The landmark of this site is a tryptophan on a helix of the target, a winged helix-turn-helix transcriptional regulator from Planctomycetota (the chain shown may be one domain of it). The binder is a nanobody. Every structure and every verdict below is a computed estimate of interface quality, and no experiment stands behind any of them.

Target: MVKAPDSLLPTERLEEAALVMRVMAHPHRLRICELLLRERISVNEIAEHLGIPSNATSQHLGIMKAYGILGSEREGKTVYYRVISPQPAWVLACIRTHMPAQAGSAPSATGGSSLAPAGAAPPPTGG
Starting binder: EVQLVESGGGVVQPGGSLRLSCVASRIIVSFYRMAWYRQTPGNQRDWLATINPFGELKYADSVKGRFTVSRDNAKNTVYLQMNSLRPEDTALYYCRDRGPGYWGQGTLVTVSS

Backbone model:
Amino acid sequence: MVKAPDSLLPTERLEEAALVMRVMAHPHRLRICELLLRERISVNEIAEHLGIPSNATSQHLGIMKAYGILGSEREGKTVYYRVISPQPAWVLACIRTHMPAQAGSAPSATGGSSLAPAGAAPPPTGG
Amino acid sequence: EVQLVESGGGVVQPGGSLRLSCVASRIIVSFYRMAWYRQTPGNQRDWLATINPFGELKYADSVKGRFTVSRDNAKNTVYLQMNSLRPEDTALYYCRDRGPGYWGQGTLVTVSS
Repeated sequence: MVKAPDSLLPTERLEEAALVMRVMAHPHRLRICELLLRERISVNEIAEHLGIPSNATSQHLGIMKAYGILGSEREGKTVYYRVISPQPAWVLACIRTHMPAQAGSAPSATGGSSLAPAGAAPPPTGG
Repeated sequence: EVQLVESGGGVVQPGGSLRLSCVASRIIVSFYRMAWYRQTPGNQRDWLATINPFGELKYADSVKGRFTVSRDNAKNTVYLQMNSLRPEDTALYYCRDRGPGYWGQGTLVTVSS
């Protein structure tokens, strides 16, 4: 009986995945991705949510940018980051499905936001 | 290559409704913030609405209460339901991903007075 031919992922694919996993394996970095997938916010706003200084926040952002998870754009004096790869949405979806906020209950569509109510100004160039 | 294709534009009388569709290929719409914009001749594109991966919605004040953004993950499609249309809603309407940042080609909406 002949074994099924296609079996294991190429080693290069596993090396790429492991790198992304190592970068994402930090609670601040997971929160940063969650915030950036929700809305457009500045480095200072991210730092406020995390409860850490802006320079520490910038170090996390720089690492995630260096590994291709985030991109950045400058608008005036402010730098904005956004998620440009698909892995953060996957990881956060997996977490939300398998580690829900309340034990024993399925989360529902109208769960409260952890962010302040969005009084955020409209984006200056639509995004 | 990523493609976003808008459709559903047309001519409608004031007070009417249209539903625009944005069908995506080679990008999964539920992984990124997805947004609608519109443009009149000689002007920059104006942001209208955004849906994020968590299903949360945001709207520009000019369309709040009249327009609704939604998403169908199985069809990899984002929608813009436009109600109570006015002549000033006449524009070319675009879909954009707020991840890698691709734009669609646009679909024209004309509200004739």

Numbers run sequentially along each chain, so they are not standard antibody numbers. The tryptophan is W90. Near it the site offers greasy side chains (L37, A89, L92) and charged ones (E34, R38, E39, R82, R96). In the starting model, the binder's F31 lies against W90, F54 covers L37 and R96, and E56 forms a salt bridge with R38. Each round swaps one or two binder residues in the working design, and a swap is kept only if the prediction improves.

## Round 1: positions 32 and 101

Tell me plainly whether swapping Y to W at position 32 and G to Q at position 101 helps or harms the binder's binding.

Y32 rests against the target's I84 and S85, while G101 has no steady contact. The swaps harm predicted binding, and by a large margin, so the working design stays as it was. The model finds no dependable placement for either new residue, so there are no contacts to explain the loss, and the pair can't be separated here.

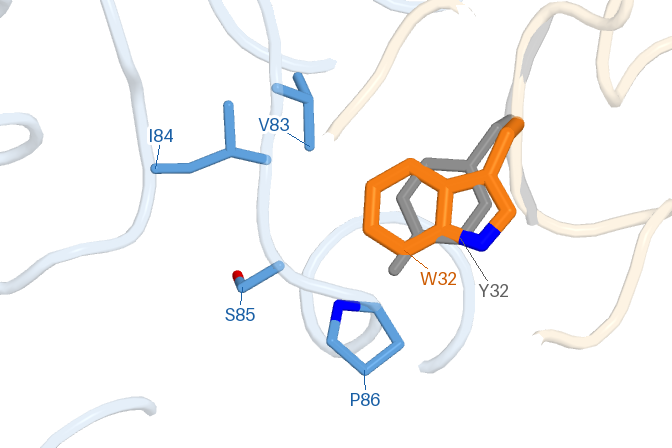
Close-up of Y32W with the target's V83, I84, S85 and P86; the old side chain is gray, the new one orange and the target's residues blue. Dashes in these pictures mark polar contacts in a single prediction; only those that persist from model to model count as bonds in the text.

## Round 2: positions 98 and 101

Is binding impaired by swapping R to Q at position 98 and G to Q at position 101?

R98 sits close to the target's R82, positive beside positive, and G101 touches nothing steadily. Not impaired: predicted binding plainly improves, and both swaps join the working design. The pose shifts, Q98 now only grazes R82 and V83, and Q101 hydrogen-bonds to R82 and lies against it. Removing a like charge and adding a polar partner both plausibly help, but the round doesn't say which matters more.

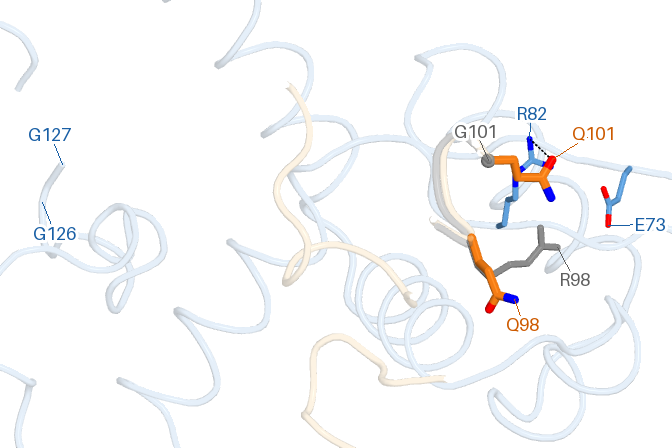
Close-up of R98Q and G101Q with the target's E73, R82, G126 and G127.

## Round 3: positions 31 and 52

True or false: swapping F to Y at position 31 and N to I at position 52 would cost the binder some of its binding to the target.

F31 lies against P86, A89 and W90. N52 hydrogen-bonds to the backbone of the target's R38 and rests on that residue. True, and the predicted loss is large; neither swap is kept. The model no longer places the interface reliably. Isoleucine can't make N52's side-chain hydrogen bond, which may be part of the trouble, but F31Y changes at the same time.

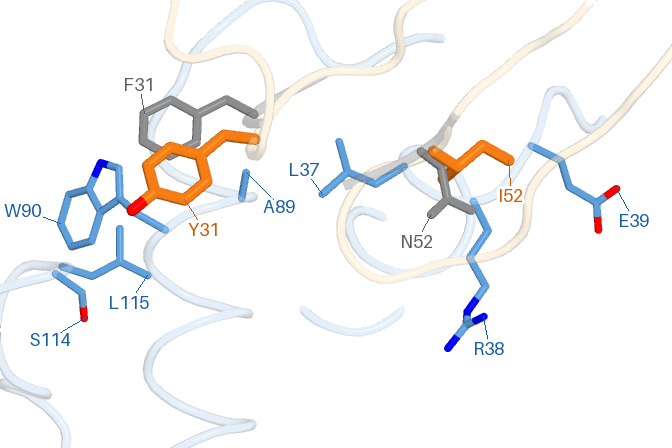
Close-up of F31Y and N52I, laid onto the earlier design's pose, with the target's L37, R38, E39, A89, W90, S114 and L115.

## Round 4: positions 56 and 99

Please excuse the basic question, but what does swapping E to L at position 56 and G to L at position 99 do to affinity for the target?

E56 holds the target's R38 in a salt bridge, and G99 hydrogen-bonds to R82 through its own backbone. The pair reduces predicted affinity sharply, and the working design is unchanged. No trustworthy pose emerges for either leucine. Leucine has no charge to offer R38, a likely contributor, though the effect of G99L can't be told apart from it.

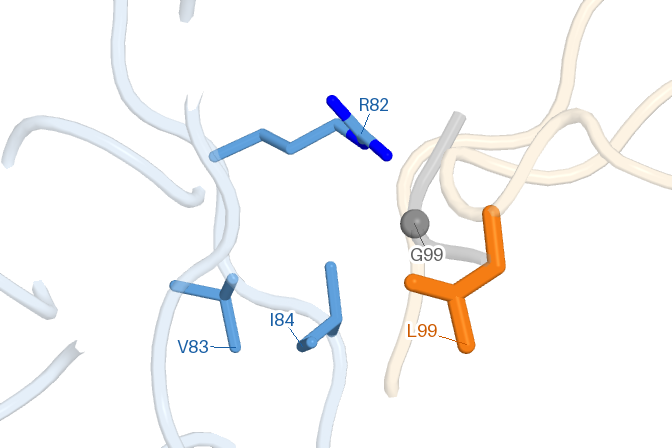
Close-up of G99L, laid onto the earlier design's pose, with the target's R82, V83 and I84.

## Round 5: positions 32 and 54

Tell me plainly whether swapping Y to L at position 32 and F to V at position 54 helps or harms the binder's binding.

Y32 touches I84 and S85; F54 covers E34, L37, R38 and R96. Harms, with a large predicted drop, so both swaps are dropped. The model can't settle where the new side chains go. Both swaps replace an aromatic ring with a smaller aliphatic group, which probably leaves less surface to cover the target, but the share of each is unknown.

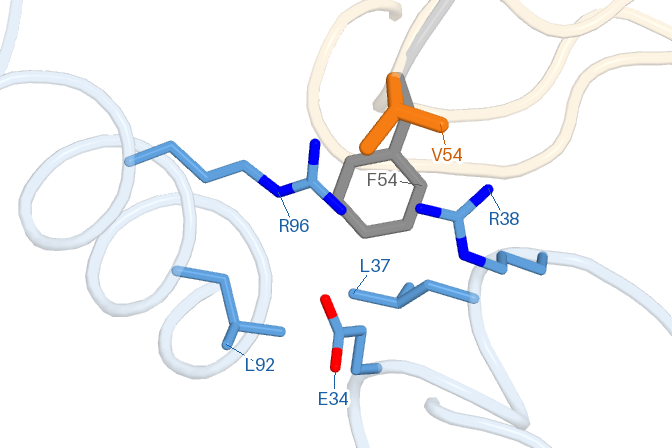
Close-up of F54V, laid onto the earlier design's pose, with the target's E34, L37, R38, L92 and R96.

## Round 6: positions 28 and 31

Is binding impaired by swapping I to D at position 28 and F to Y at position 31?

I28 has no steady contact with the target, and F31 lies against P86, A89 and W90. No; the prediction is plainly better, and both swaps are carried forward. Y31 keeps all three neighbors and adds a hydrogen bond to W90. That bond is a reasonable explanation, since D28 still touches nothing steadily, but the two swaps arrive together and D28 may contribute in a way the contacts don't show.

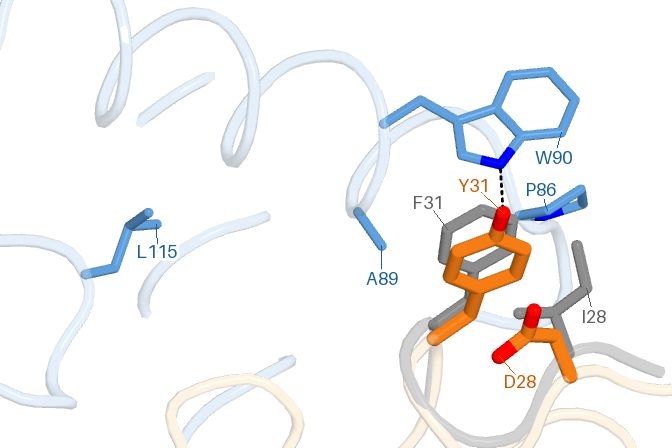
Close-up of F31Y and I28D with the target's P86, A89, W90 and L115.

## Round 7: positions 33 and 55

True or false: swapping R to L at position 33 and G to S at position 55 would cost the binder some of its binding to the target.

R33 hydrogen-bonds to the backbone of the target's L36 and lies along L37, E39 and R40. G55 makes no steady contact. True: predicted binding is plainly worse, and the working design stands. L33 keeps only marginal contact with L37, R38 and E39, S55 still touches nothing steadily, and the pose shifts enough that Q101 loses its hydrogen bond to R82. Leucine lacks arginine's charge and hydrogen-bonding groups, the likelier source of the loss.

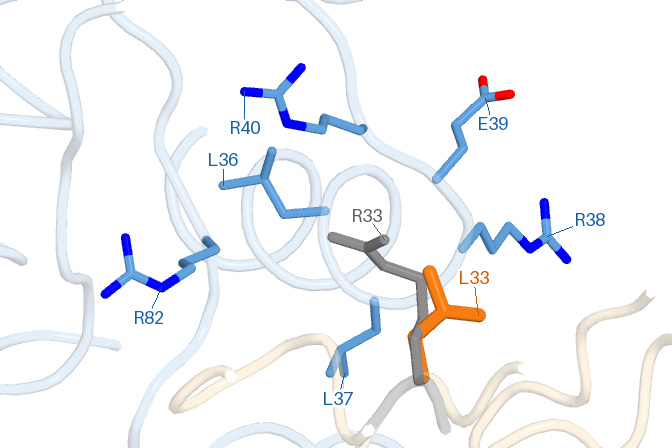
Close-up of R33L with the target's L36, L37, R38, E39, R40 and R82.

## Round 8: position 32

Please excuse the basic question, but what does swapping Y to W at position 32 do to affinity for the target?

Y32 sits on I84 and S85, and this time it changes alone. Predicted affinity goes down, plainly though not drastically, so tyrosine stays. Oddly, W32 touches more of the target, reaching V83 and P86 as well as I84 and S85. The pose shifts, and R33 gives up its contact with R40. That is a small loss, and the contacts don't fully explain the result.

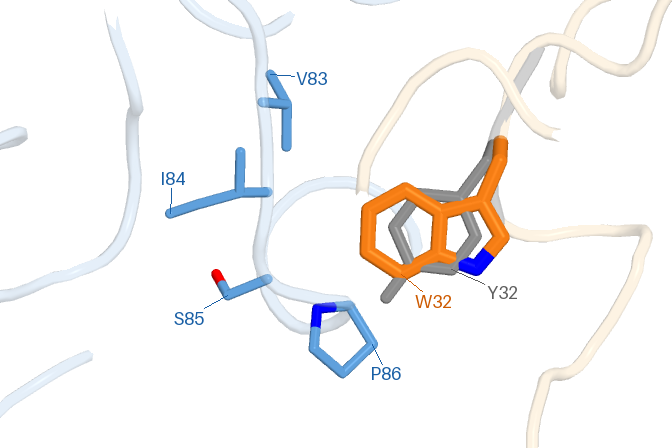
Close-up of Y32W, with the old binder laid onto the new pose, and the target's V83, I84, S85 and P86.

## Round 9: positions 32 and 56

Tell me plainly whether swapping Y to W at position 32 and E to W at position 56 helps or harms the binder's binding.

Y32 again covers I84 and S85, and E56 again pairs with R38. Harms, and the predicted loss is large; nothing is kept. The model offers no pose worth reading. Y32W alone does less damage in round 8, so E56W probably adds to it: tryptophan is neutral and can't replace the salt bridge to R38.

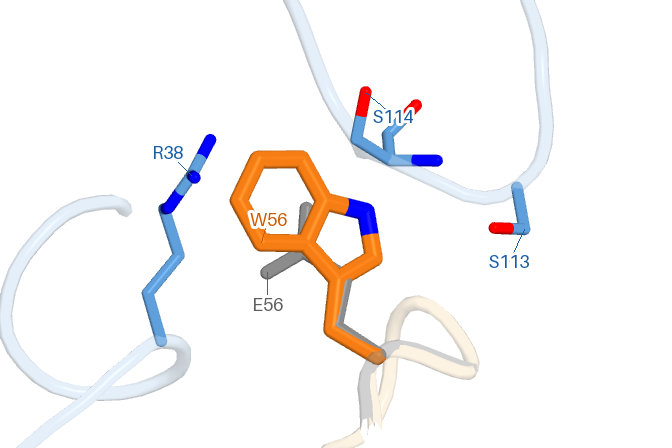
Close-up of E56W, laid onto the earlier design's pose, with the target's R38, S113 and S114.

## Round 10: position 101

Is binding impaired by swapping Q to Y at position 101?

Q101 hydrogen-bonds to the target's R82 and rests against it. No, predicted binding is about the same, and the working design keeps its glutamine. The pose shifts, and Y101 hydrogen-bonds to E73 instead while touching both E73 and R82. One polar partner seems to be traded for another, which fits a level result.

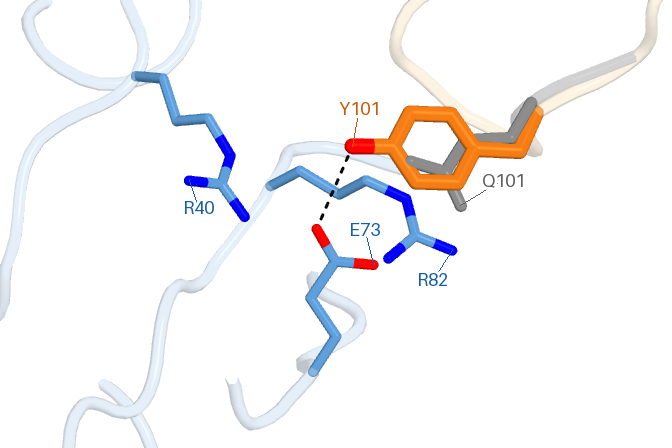
Close-up of Q101Y, with the old binder laid onto the new pose, and the target's R40, E73 and R82.

## Round 11: positions 31 and 33

True or false: swapping Y to D at position 31 and R to Y at position 33 would cost the binder some of its binding to the target.

Y31 lies against P86, A89 and W90 and hydrogen-bonds to W90. R33 bonds to the backbone of L36 and touches L37, E39 and R40. True, with a large predicted loss, so both originals remain. The new residues have no reliable placement. An acid is a poor stand-in for an aromatic ring beside W90, and tyrosine lacks arginine's positive charge near E39; either could be to blame.

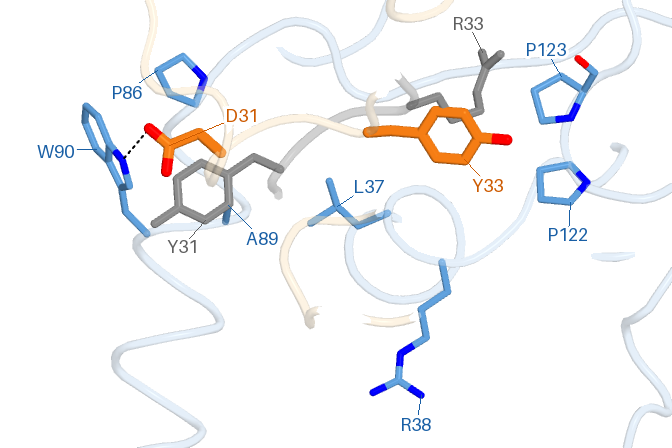
Close-up of R33Y and Y31D with the target's L37, R38, P86, A89, W90, P122 and P123.

## Round 12: positions 31 and 33

Please excuse the basic question, but what does swapping Y to L at position 31 and R to K at position 33 do to affinity for the target?

The same two residues change, with the same contacts at stake. Predicted affinity falls a long way, and the swaps are discarded. Here the contacts can be read. L31 still touches P86, A89 and W90 but loses the hydrogen bond. K33 keeps its bond to the backbone of L36 and its contact with L37, but not E39 or R40. The pose shifts, P53 gains A89, and N52 no longer rests on R38. Since lysine is also positive, charge alone doesn't seem to be enough at 33, though L31 may share the blame.

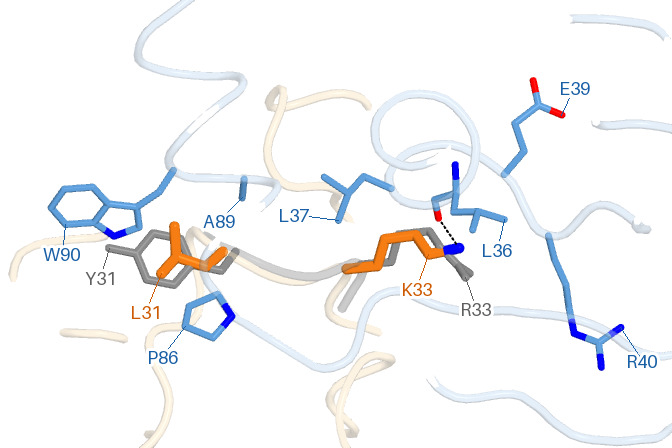
Close-up of R33K and Y31L with the target's L36, L37, E39, R40, P86, A89 and W90.

## Round 13: positions 31 and 98

Tell me plainly whether swapping Y to F at position 31 and Q to L at position 98 helps or harms the binder's binding.

Y31 has its three neighbors and its bond to W90; Q98 only skims R82 and V83. Neither, really: the prediction is about level, and the working design is retained. F31 keeps P86, A89 and W90 without the hydrogen bond, L98 just brushes R82, and in the shifted pose R33 loses its bond to the backbone of L36. The ring at 31 may matter more than its hydroxyl, unless L98 is making up a deficit.

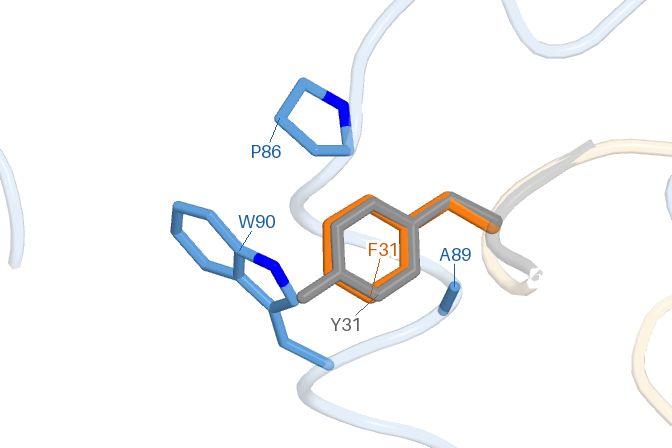
Close-up of Y31F with the target's P86, A89 and W90.

## Round 14: positions 32 and 54

Is binding impaired by swapping Y to H at position 32 and F to H at position 54?

Y32 covers I84 and S85. F54 covers E34, L37, R38 and R96, and in the working design L115 too. Yes, impaired, and heavily, according to the model; both aromatics stay. No clear pose is left to examine. Histidine is smaller and more polar than phenylalanine, so it probably suits the greasy part of F54's surroundings less well, but Y32H is not ruled out as the cause.

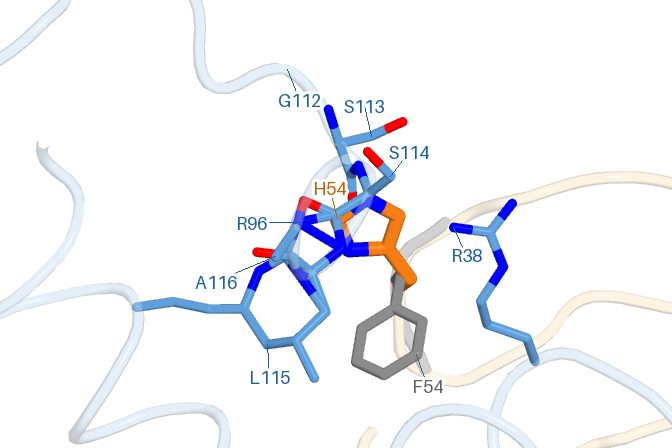
Close-up of F54H, laid onto the earlier design's pose, with the target's R38, R96, G112, S113, S114, L115 and A116.

## Round 15: positions 31 and 54

True or false: swapping Y to G at position 31 and F to P at position 54 would cost the binder some of its binding to the target.

Y31 sits on the W90 patch, and F54 spans E34 to R96 along with L115. True, and the expected loss is large; the working design is untouched. The model gives no firm placement. Both swaps remove an aromatic side chain, and glycine leaves none at all, so lost contact surface is the natural suspicion.

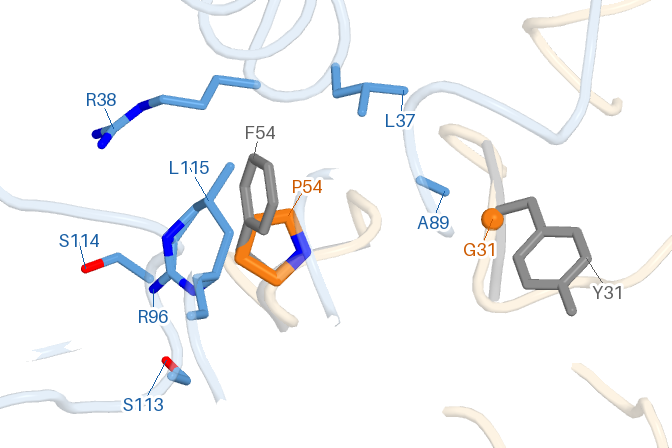
Close-up of F54P and Y31G, laid onto the earlier design's pose, with the target's L37, R38, A89, R96, S113, S114 and L115.

## Round 16: positions 52 and 98

Please excuse the basic question, but what does swapping N to W at position 52 and Q to D at position 98 do to affinity for the target?

N52 hydrogen-bonds to the backbone of R38, and Q98 lies at the margin of R82 and V83. The pair cuts predicted affinity severely, so neither is adopted. Again the model can't place the new residues with any assurance. Tryptophan is far bulkier than asparagine, which may not suit the spot beside R38. D98 could in principle attract R82, yet any such benefit doesn't rescue the pair.

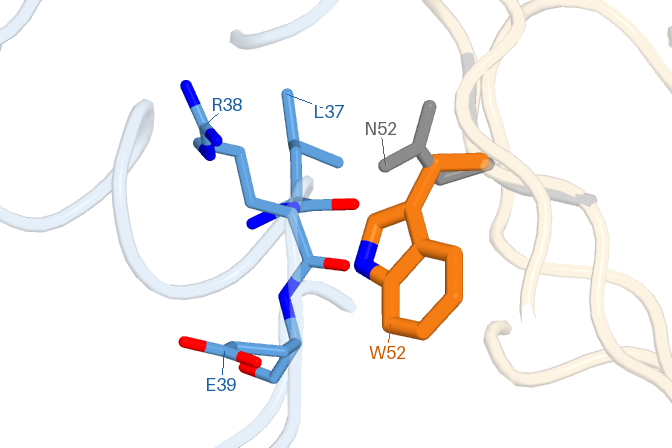
Close-up of N52W, laid onto the earlier design's pose, with the target's L37, R38 and E39.

## Round 17: position 53

Tell me plainly whether swapping P to F at position 53 helps or harms the binder's binding.

P53 touches only L37. Helps: predicted binding is plainly better, and the swap enters the working design. F53 reaches L37, A89 and L92, and its backbone forms a hydrogen bond with the backbone of L37. The pose shifts, and F54 gives up L37. This swap stands alone, so the gain is its own, and a large nonpolar ring among nonpolar neighbors is a likely reason.

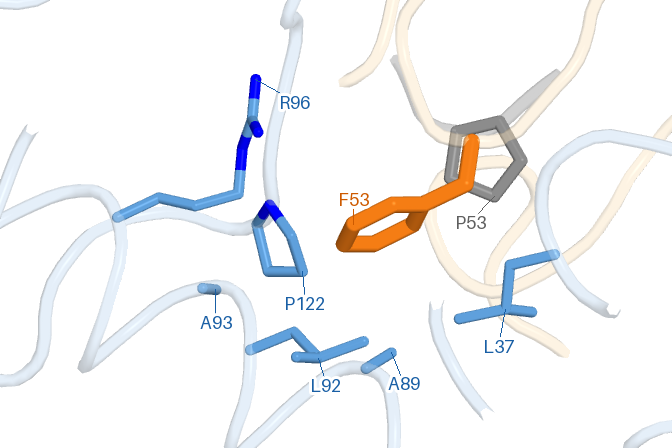
Close-up of P53F, with the old binder laid onto the new pose, and the target's L37, A89, L92, A93, R96 and P122.

## What this target wants

The last working design is the best of the series, predicted to be far better than the start. It carries five changes: I28D, F31Y, P53F, R98Q and G101Q.

Final binder: EVQLVESGGGVVQPGGSLRLSCVASRIDVSYYRMAWYRQTPGNQRDWLATINFFGELKYADSVKGRFTVSRDNAKNTVYLQMNSLRPEDTALYYCRDQGPQYWGQGTLVTVSS

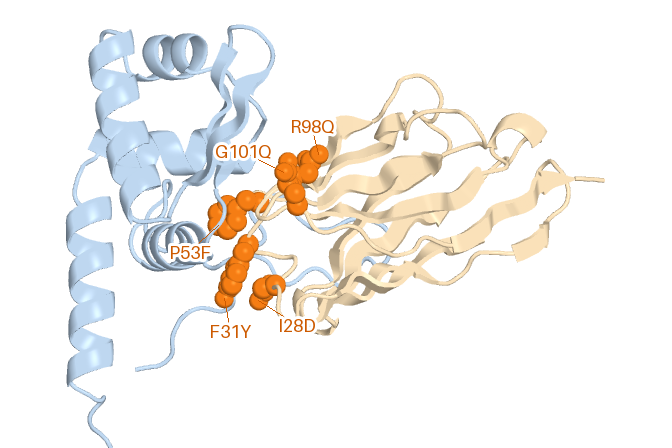
The whole final complex, with the target pale blue, the binder pale orange and the side chains that differ from the start shown as orange spheres.

The predictions favor aromatic rings over the target's greasy patch. Position 31 wants one against P86, A89 and W90: tyrosine and phenylalanine both serve, while leucine, aspartate and glycine all appear in heavily losing pairs. Position 53 wants phenylalanine, the clearest single gain. Position 54 should probably stay phenylalanine, since valine, histidine and proline each fail, though always with a partner swap. Position 32 favors tyrosine; tryptophan is worse even alone.

Around that patch, polar matches matter. Arginine looks best at 33, asparagine at 52 for the backbone of R38, and glutamate at 56 for R38's charge, though every alternative there is tested only in pairs. Near R82, avoiding a positive charge at 98 looks sensible, and 101 accepts glutamine or tyrosine. G99 is best left alone, on thinner evidence, and the value of D28 is unproven. Above all, the predictions warn against trading a ring for a small or charged group beside W90, and against giving up the partners of R38.